# Minibinder substitutions against a bacterial Nudix hydrolase domain protein

The target is a bacterial Nudix hydrolase domain-containing protein.

Target sequence: MKKYVLGFLFSEDLKYVVLIKKINPKWQRGLLNGVGGKIEDQESSSDAMVREFKEETGVLTEKQDWHCFAKINRPNFYEMDIYCAFSNFAFDAKSVEKEEVFILEKDKLPNNIIPNLRWLIPLALDKQVDFSRPVLINEISKELK

Starting binder: MDSELTQLAKEVLRRHPGDPAVQRHAESILRMLESGQIPNDPSDPDYKIGMRQARRLEARPPQ

Predicted starting complex, target first:
Amino acid sequence: MKKYVLGFLFSEDLKYVVLIKKINPKWQRGLLNGVGGKIEDQESSSDAMVREFKEETGVLTEKQDWHCFAKINRPNFYEMDIYCAFSNFAFDAKSVEKEEVFILEKDKLPNNIIPNLRWLIPLALDKQVDFSRPVLINEISKELK
Amino acid sequence: MDSELTQLAKEVLRRHPGDPAVQRHAESILRMLESGQIPNDPSDPDYKIGMRQARRLEARPPQ
Repeated sequence: MKKYVLGFLFSEDLKYVVLIKKINPKWQRGLLNGVGGKIEDQESSSDAMVREFKEETGVLTEKQDWHCFAKINRPNFYEMDIYCAFSNFAFDAKSVEKEEVFILEKDKLPNNIIPNLRWLIPLALDKQVDFSRPVLINEISKELK
Repeated sequence: MDSELTQLAKEVLRRHPGDPAVQRHAESILRMLESGQIPNDPSDPDYKIGMRQARRLEARPPQ
């Protein structure tokens, strides 16, 4: 079972979010997503979130900056922990690796985003949800191509 | 003797006592230095990132 993290760093005023334009996997190519990647062996989920965010954007964070608000399970394929964080360090984000980094207005997202961002981003910002336990989301058990 | 990054983070805390976000982020930088997440080495890339982030906090307008 492959395990991943995905994170959204928002500016403090909640107007902006850091996204990246994906090169891999193929089904994400050319689409914007949060920053994330695979959890490594012997690595905690929150440590992976900190590591992946620094690797992709050059911004340092702590584990406690990241709040797991959702978990996605795609049976037989992957599990994904979904994080949010809030800091004007979002404006320090830059393209460090091949995948281009964007600091975008959350209310003016372009059409070329991964479709679930249209509900993950509003969910992350919903003050009526009790995130002491993350929202559990089950996807269909079918390979993405 | 405190590093330049430690001194800067402490100065940020002193200059912005009524700003909870600035306080939290400056304290975060101090914790990262203390834990070794940021090596205490001015030539290290992570130390340089810490300096840039601390200077962003320092440049915040007064509340």

All structures and effects on binding described here were computed, not measured.

## Helix 2 and the target's Glu62 and Phe89

The first variant, Ser28→Arg in binder helix 2, reduced predicted binding relative to the starting design, the initial reference. Ser28 had hydrogen-bonded to target Glu62, whereas the arginine variant could not be placed reliably. Arginine suits glutamate in charge, but may be too long for this spot.

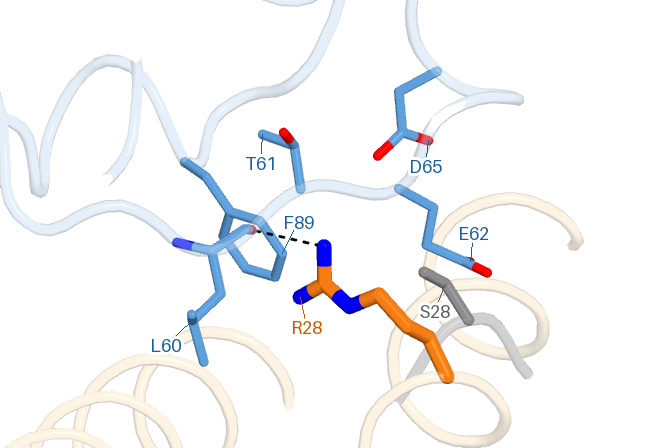
Ser28→Arg near target Glu62 and Phe89, with the old side chain gray, the new one orange and target residues blue. Throughout, dashed lines are the polar contacts of just the one model drawn; a bond that most other predictions lack is treated as absent in the text.

With His25→Lys, one turn earlier, predicted affinity fell. The histidine had hydrogen-bonded to target Ser87 and rested against it and Phe89. Lysine left the binding mode uncertain, perhaps because a flexible chain cannot replace a flat ring that also offers polar atoms.

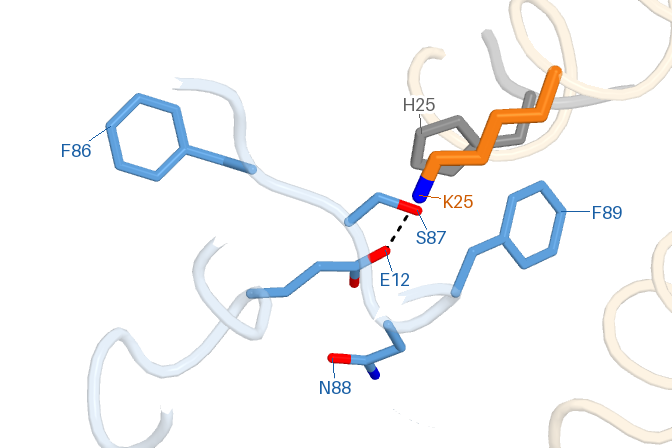
His25→Lys beside target Ser87 and Phe89.

Ala21→Ser/Ser28→Arg, both in helix 2, reduced predicted binding sharply. Ala21 had only grazed target Glu12, and no dependable complex emerged. Since Ser28→Arg alone cost less, Ser21 seems to have added to the loss, possibly because serine favors helices less than alanine does.

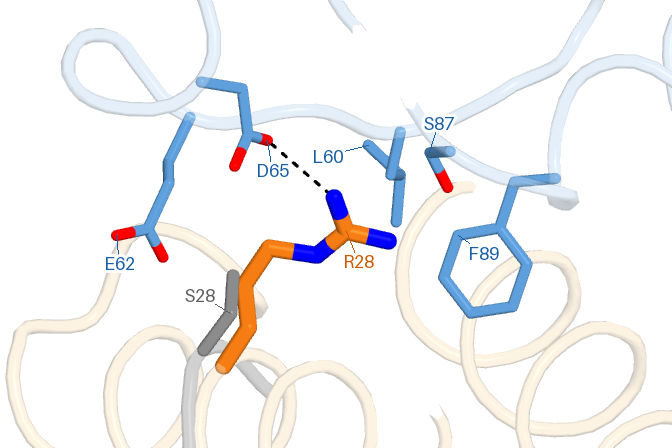
Ser28→Arg near target Leu60, Glu62 and Phe89.

Predicted binding was essentially unchanged by Glu34→Ala/Ser35→Thr. Neither position, at the end of helix 2, touched the target consistently before or after, which probably explains the tolerance. Ser28 settled against target Glu62, but the starting design remained the reference.

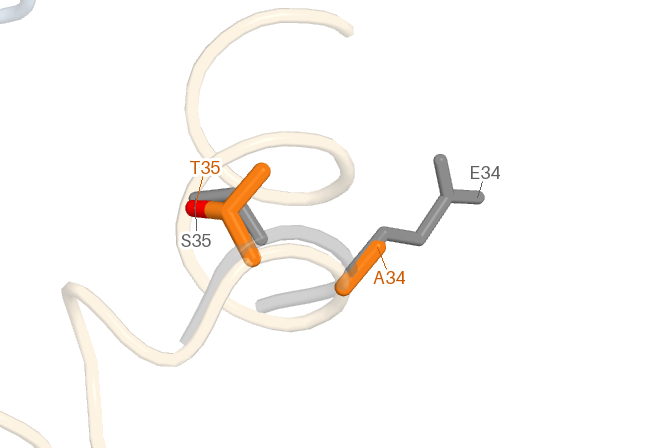
Glu34→Ala/Ser35→Thr, with no target residue close enough to draw.

## The binder surface around target Leu60

Ile49→Tyr, in helix 3, caused a large fall in predicted affinity. Ile49 had nestled against Gly58 and Leu60 in a target loop. The tyrosine variant had no well-defined position, suggesting that a long aromatic ring fits poorly so close to the target backbone.

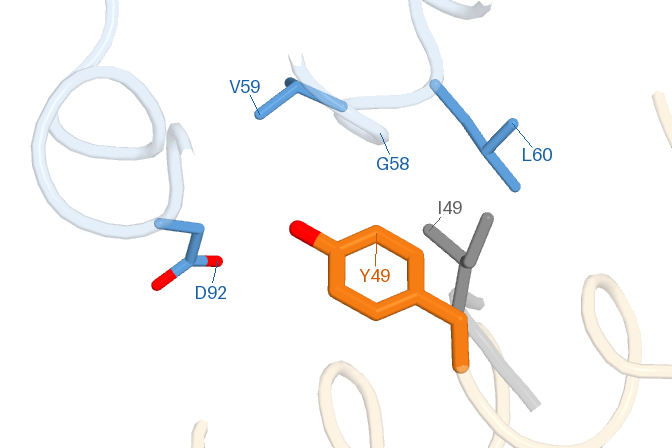
Ile49→Tyr beside target Gly58, Val59 and Leu60.

One turn along, Gln53→Phe greatly reduced predicted binding. Gln53 had lain against target Leu60 and Phe89 while hydrogen-bonding to the Leu60 backbone. Phenylalanine might look suited to those hydrophobic neighbors, but it adds bulk and cannot make that bond, and its model was unreliable.

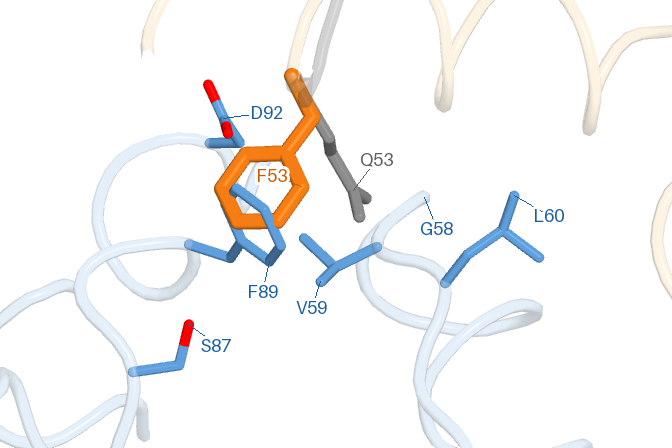
Gln53→Phe overlaid on the reference pose, near target Leu60 and Phe89.

Predicted affinity dropped steeply with Asp46→Gln. This helix 3 aspartate had touched target Leu60 and Lys54, forming a salt bridge with the lysine. The variant gave no trustworthy complex, plausibly because a neutral amide cannot supply the charge pairing.

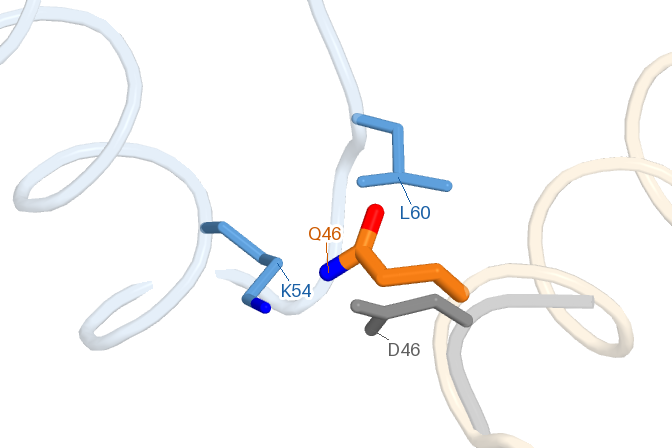
Asp46→Gln overlaid on the reference pose, near target Lys54 and Leu60.

Back in helix 2, Met32→Ala left predicted binding much reduced. Methionine had reached across to target Leu60 and Glu62. A methyl group probably leaves that surface uncovered, though the new model was too uncertain to show it.

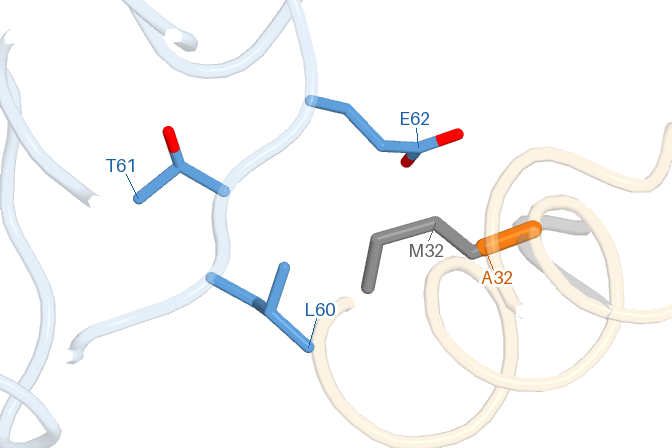
Met32→Ala overlaid on the reference pose, near target Leu60 and Glu62.

For Arg31→Glu/Asp46→Asn, predicted affinity fell a long way. Arg31 in helix 2 had formed a salt bridge with target Glu62, as Asp46 had with Lys54. The variant, whose placement was unresolved, reversed one charge and removed the other, so either substitution could be responsible.

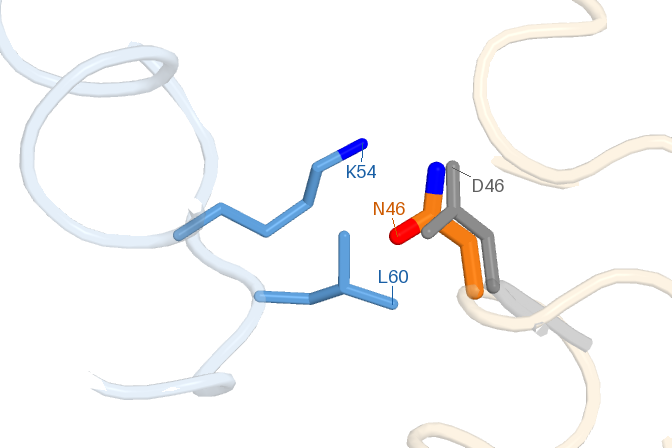
Asp46→Asn overlaid on the reference pose, near target Lys54 and Leu60.

## Helix 1 and the interface helices

Val12→Ile in helix 1 greatly improved predicted binding and became the reference. Neither side chain made lasting contact with the target, yet the interface shifted. Binder Arg24 gained a salt bridge to target Glu12, while His25 came against Glu12 and hydrogen-bonded to the Asn88 backbone.

In exchange, binder His25 and Asp46 no longer pressed against target Ser87 and Lys54, respectively, and Arg52 lost its hydrogen bond to the Gly58 backbone. The extra carbon may have adjusted how the binder's helices fit together, but the contacts do not establish a cause.

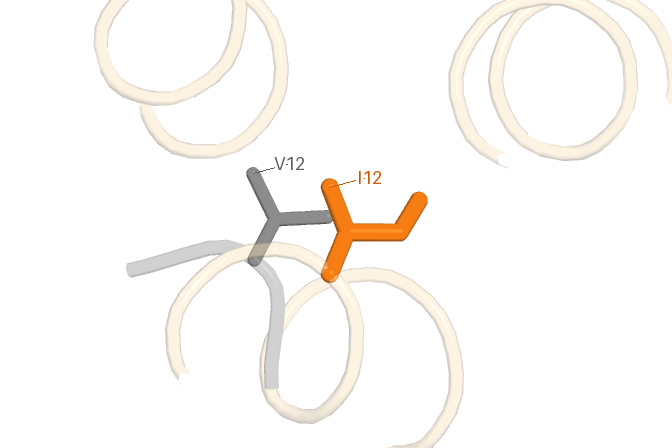
Val12→Ile, with no target residue close enough to draw.

Against this new reference, Arg31→Lys/Gln37→Leu strongly reduced predicted binding. Arg31 had paired with target Glu62, and Gln37, in the loop after helix 2, had hydrogen-bonded to the Thr61 backbone. Lysine keeps the charge with a different geometry, while leucine's side chain cannot hydrogen-bond. With both changed and no reliable structure, their effects could not be separated.

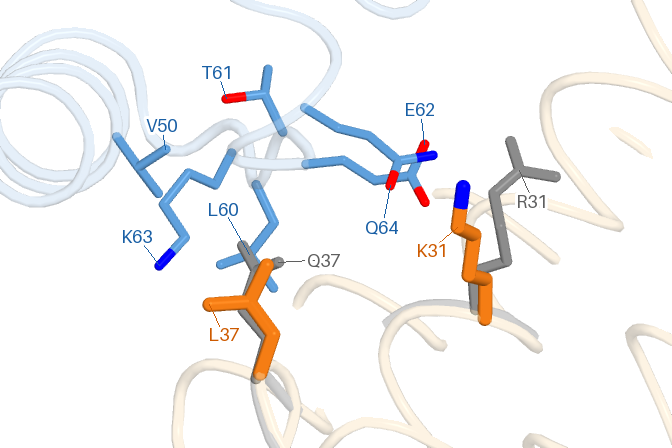
Arg31→Lys/Gln37→Leu overlaid on the reference pose, near target Thr61 and Glu62.

Gln53→Tyr sent predicted affinity far down. The glutamine now sat among target Val59, Leu60, Phe89 and Asp92, still bonded to the Leu60 backbone. Like phenylalanine, tyrosine yielded no convincing complex despite its hydroxyl, so the site appears to need a slimmer polar group.

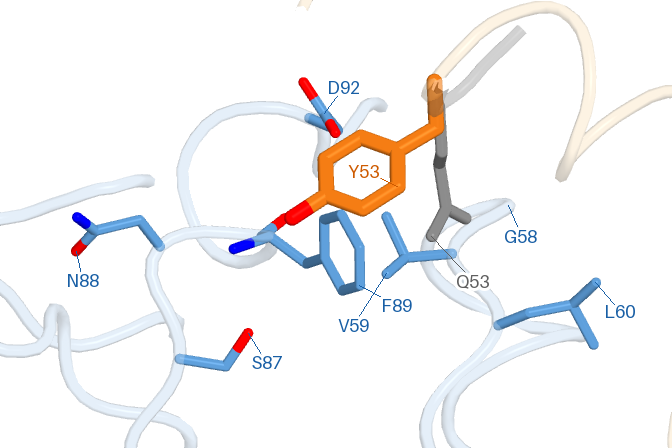
Gln53→Tyr overlaid on the reference pose, near target Val59, Leu60, Phe89 and Asp92.

A large reduction in predicted binding followed Ile29→Trp in helix 2. Ile29 had rested against target Phe89, and the tryptophan variant found no clear position. The much larger indole may have crowded either Phe89 or the binder's own core.

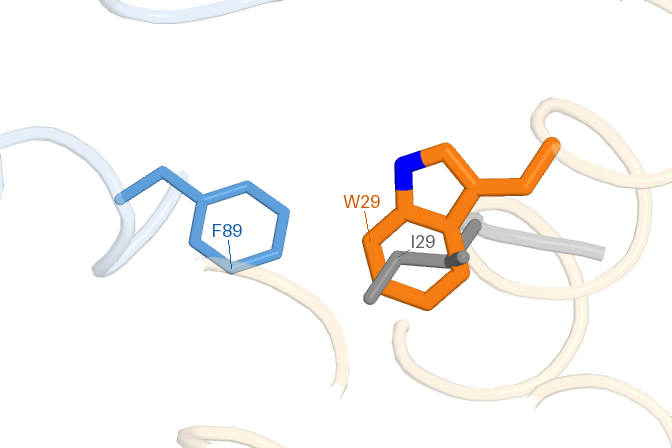
Ile29→Trp beside target Phe89.

With Ser28→His/Arg52→Asn, predicted affinity fell heavily. Ser28 had bonded to target Glu62, while Arg52 in helix 3 had bonded to the Asp92 backbone and lain against Lys94. Removing the like charge near Lys94 might seem helpful, but asparagine has less reach, and histidine is bulkier than serine. The uncertain model could not distinguish these explanations.

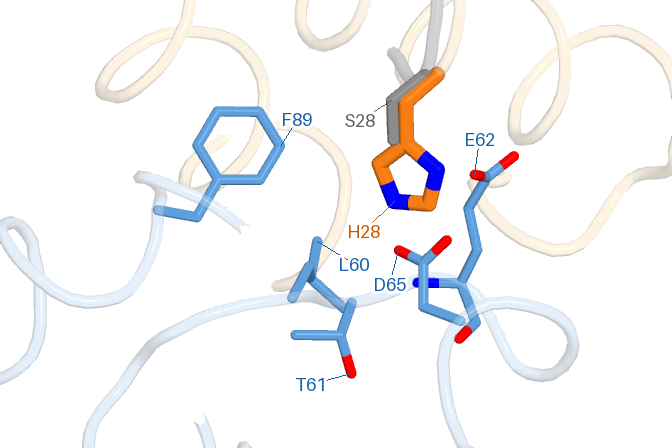
Ser28→His overlaid on the reference pose, near target Glu62 and Phe89.

Met32→Ala, repeated in the Ile12 background, again reduced predicted binding severely. Here methionine had spanned target Leu60, Thr61 and Glu62. Alanine once more gave no stable placement, reinforcing the idea that this loop needs a long side chain over it.

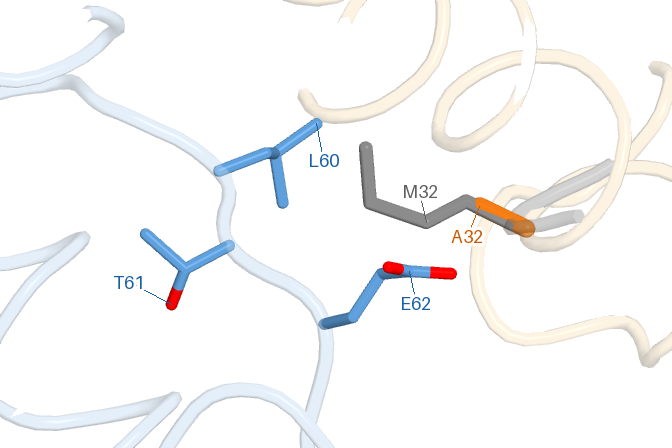
Met32→Ala overlaid on the reference pose, near target Leu60, Thr61 and Glu62.

Predicted affinity was far lower for Met32→Phe/Ile49→Leu. Both original residues had touched target Leu60, with Ile49 also reaching Lys54. The replacements stayed hydrophobic, yet the binding mode became unclear. Shape therefore seems to matter, although the cost cannot be assigned to either position.

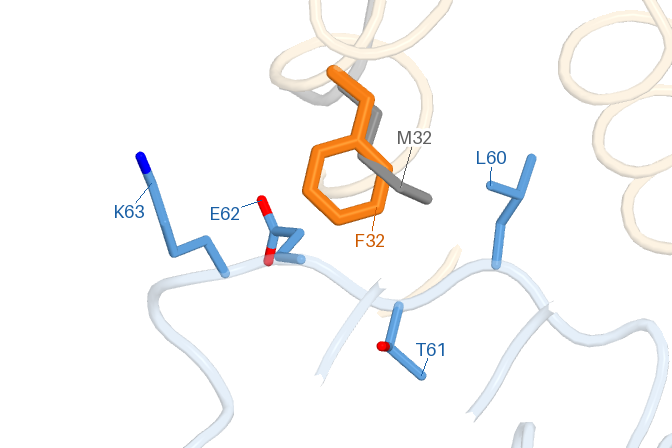
Met32→Phe overlaid on the reference pose, near target Leu60, Thr61 and Glu62.

## The binder's loops and the target's Asn88–Asp92 patch

Arg14→Ala/Arg60→Tyr raised predicted affinity substantially and became the reference. Position 14, in helix 1, had no consistent target contact in either form. In the C-terminal loop, Arg60 had only brushed target Asn88, whereas Tyr60 lay against Asn88, Phe89, Phe91 and Asp92 and hydrogen-bonded to Asp92.

Binder Pro61 and Pro62 also came to rest on target Phe91, and Asp46 regained close contact with Lys54. A ring bearing a hydroxyl suits this mixed aromatic and acidic patch, making Tyr60 a plausible contributor, but neither substitution was tested alone.

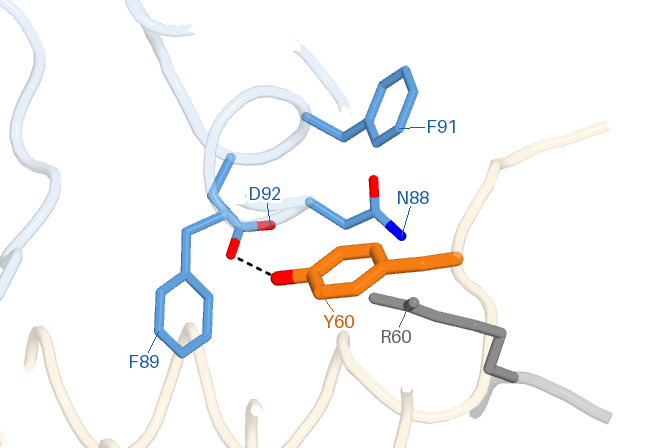
Arg60→Tyr near target Asn88, Phe89, Phe91 and Asp92, with the previous binder overlaid on the variant's pose.

Ser28→Asp/Ile38→Asp reduced predicted binding by a wide margin. Ser28 had bonded to target Glu62 and touched Phe89, while Ile38, in the loop after helix 2, had covered Leu60. No reliable complex resulted. An acid beside Glu62 could be repelled, and one against Leu60 would be costly to bury, so either or both may have mattered.

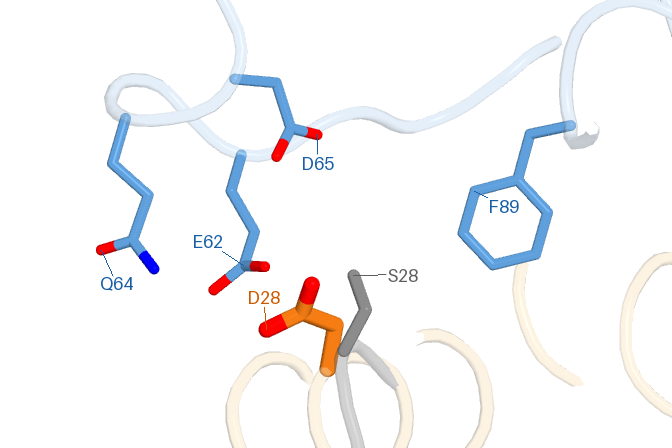
Ser28→Asp overlaid on the reference pose, near target Glu62, Asp65 and Phe89.

With Ile49→Val/Pro61→Trp, predicted affinity fell markedly. The shorter Val49 kept contact with target Leu60 but lost Lys54, and Trp61 in the tail lay against Asn88 instead of Phe91. Binder His25 traded close contact with Asn88 for Ser87, Arg52 left Lys94, and Gln53 left Val59. These changes suggest a looser fit, without showing which substitution caused it.

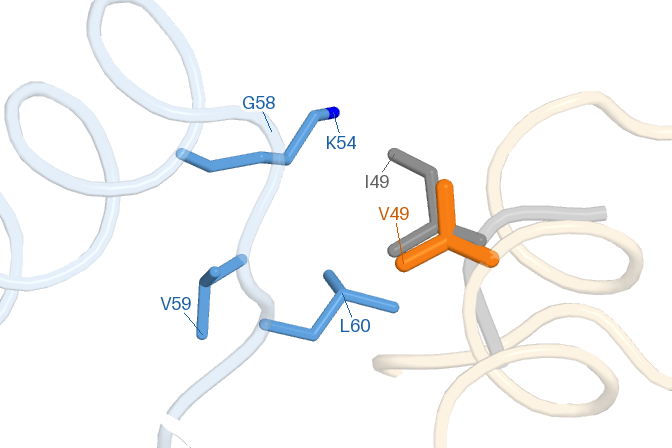
Ile49→Val beside target Lys54, Gly58 and Leu60.

## The interface as a whole

The best design carried Val12→Ile/Arg14→Ala/Arg60→Tyr. Its predicted binding was greatly improved over the start, and its interface was modelled with confidence.

Final binder: MDSELTQLAKEILARHPGDPAVQRHAESILRMLESGQIPNDPSDPDYKIGMRQARRLEAYPPQ

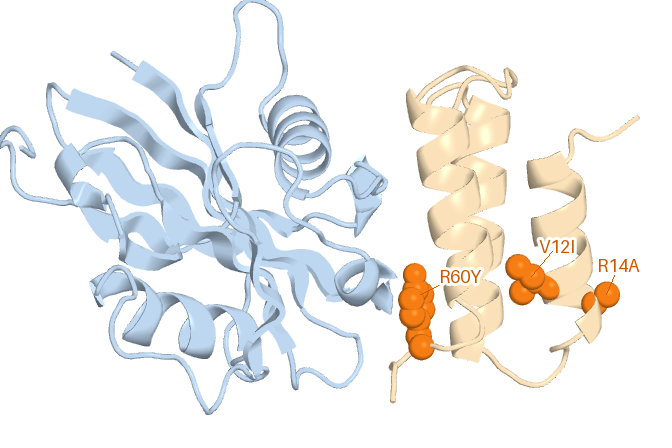
The final complex, with the target pale blue, the binder pale orange and side chains that differ from the start shown as orange spheres.

The predictions favor closely fitted hydrophobic residues around target Leu60 and Phe89. Binder Met32, Ile38 and Ile49 covered Leu60, Ile29 met Phe89, and Gln53 touched both while bonding to the target backbone. They also favor a polar ring at His25, a small hydroxyl at Ser28, and the design combining Ile12 and Ala14, both away from the interface, with a Tyr60–Pro61–Pro62 tail over target Phe91.

Around that center, the favored models paired binder Arg24 with target Glu12, Arg31 with Glu62, Asp46 with Lys54 and Arg56 with Asp92, while Gln37 and Arg52 bonded to the target backbone. Of these, only Asp46 was changed alone, so the evidence for keeping its charge is the most direct.

The predictions argue against aromatic bulk at binder positions 29, 49 and 53, shortening Met32, replacing His25 with lysine, enlarging Ser28 or neutralizing Asp46.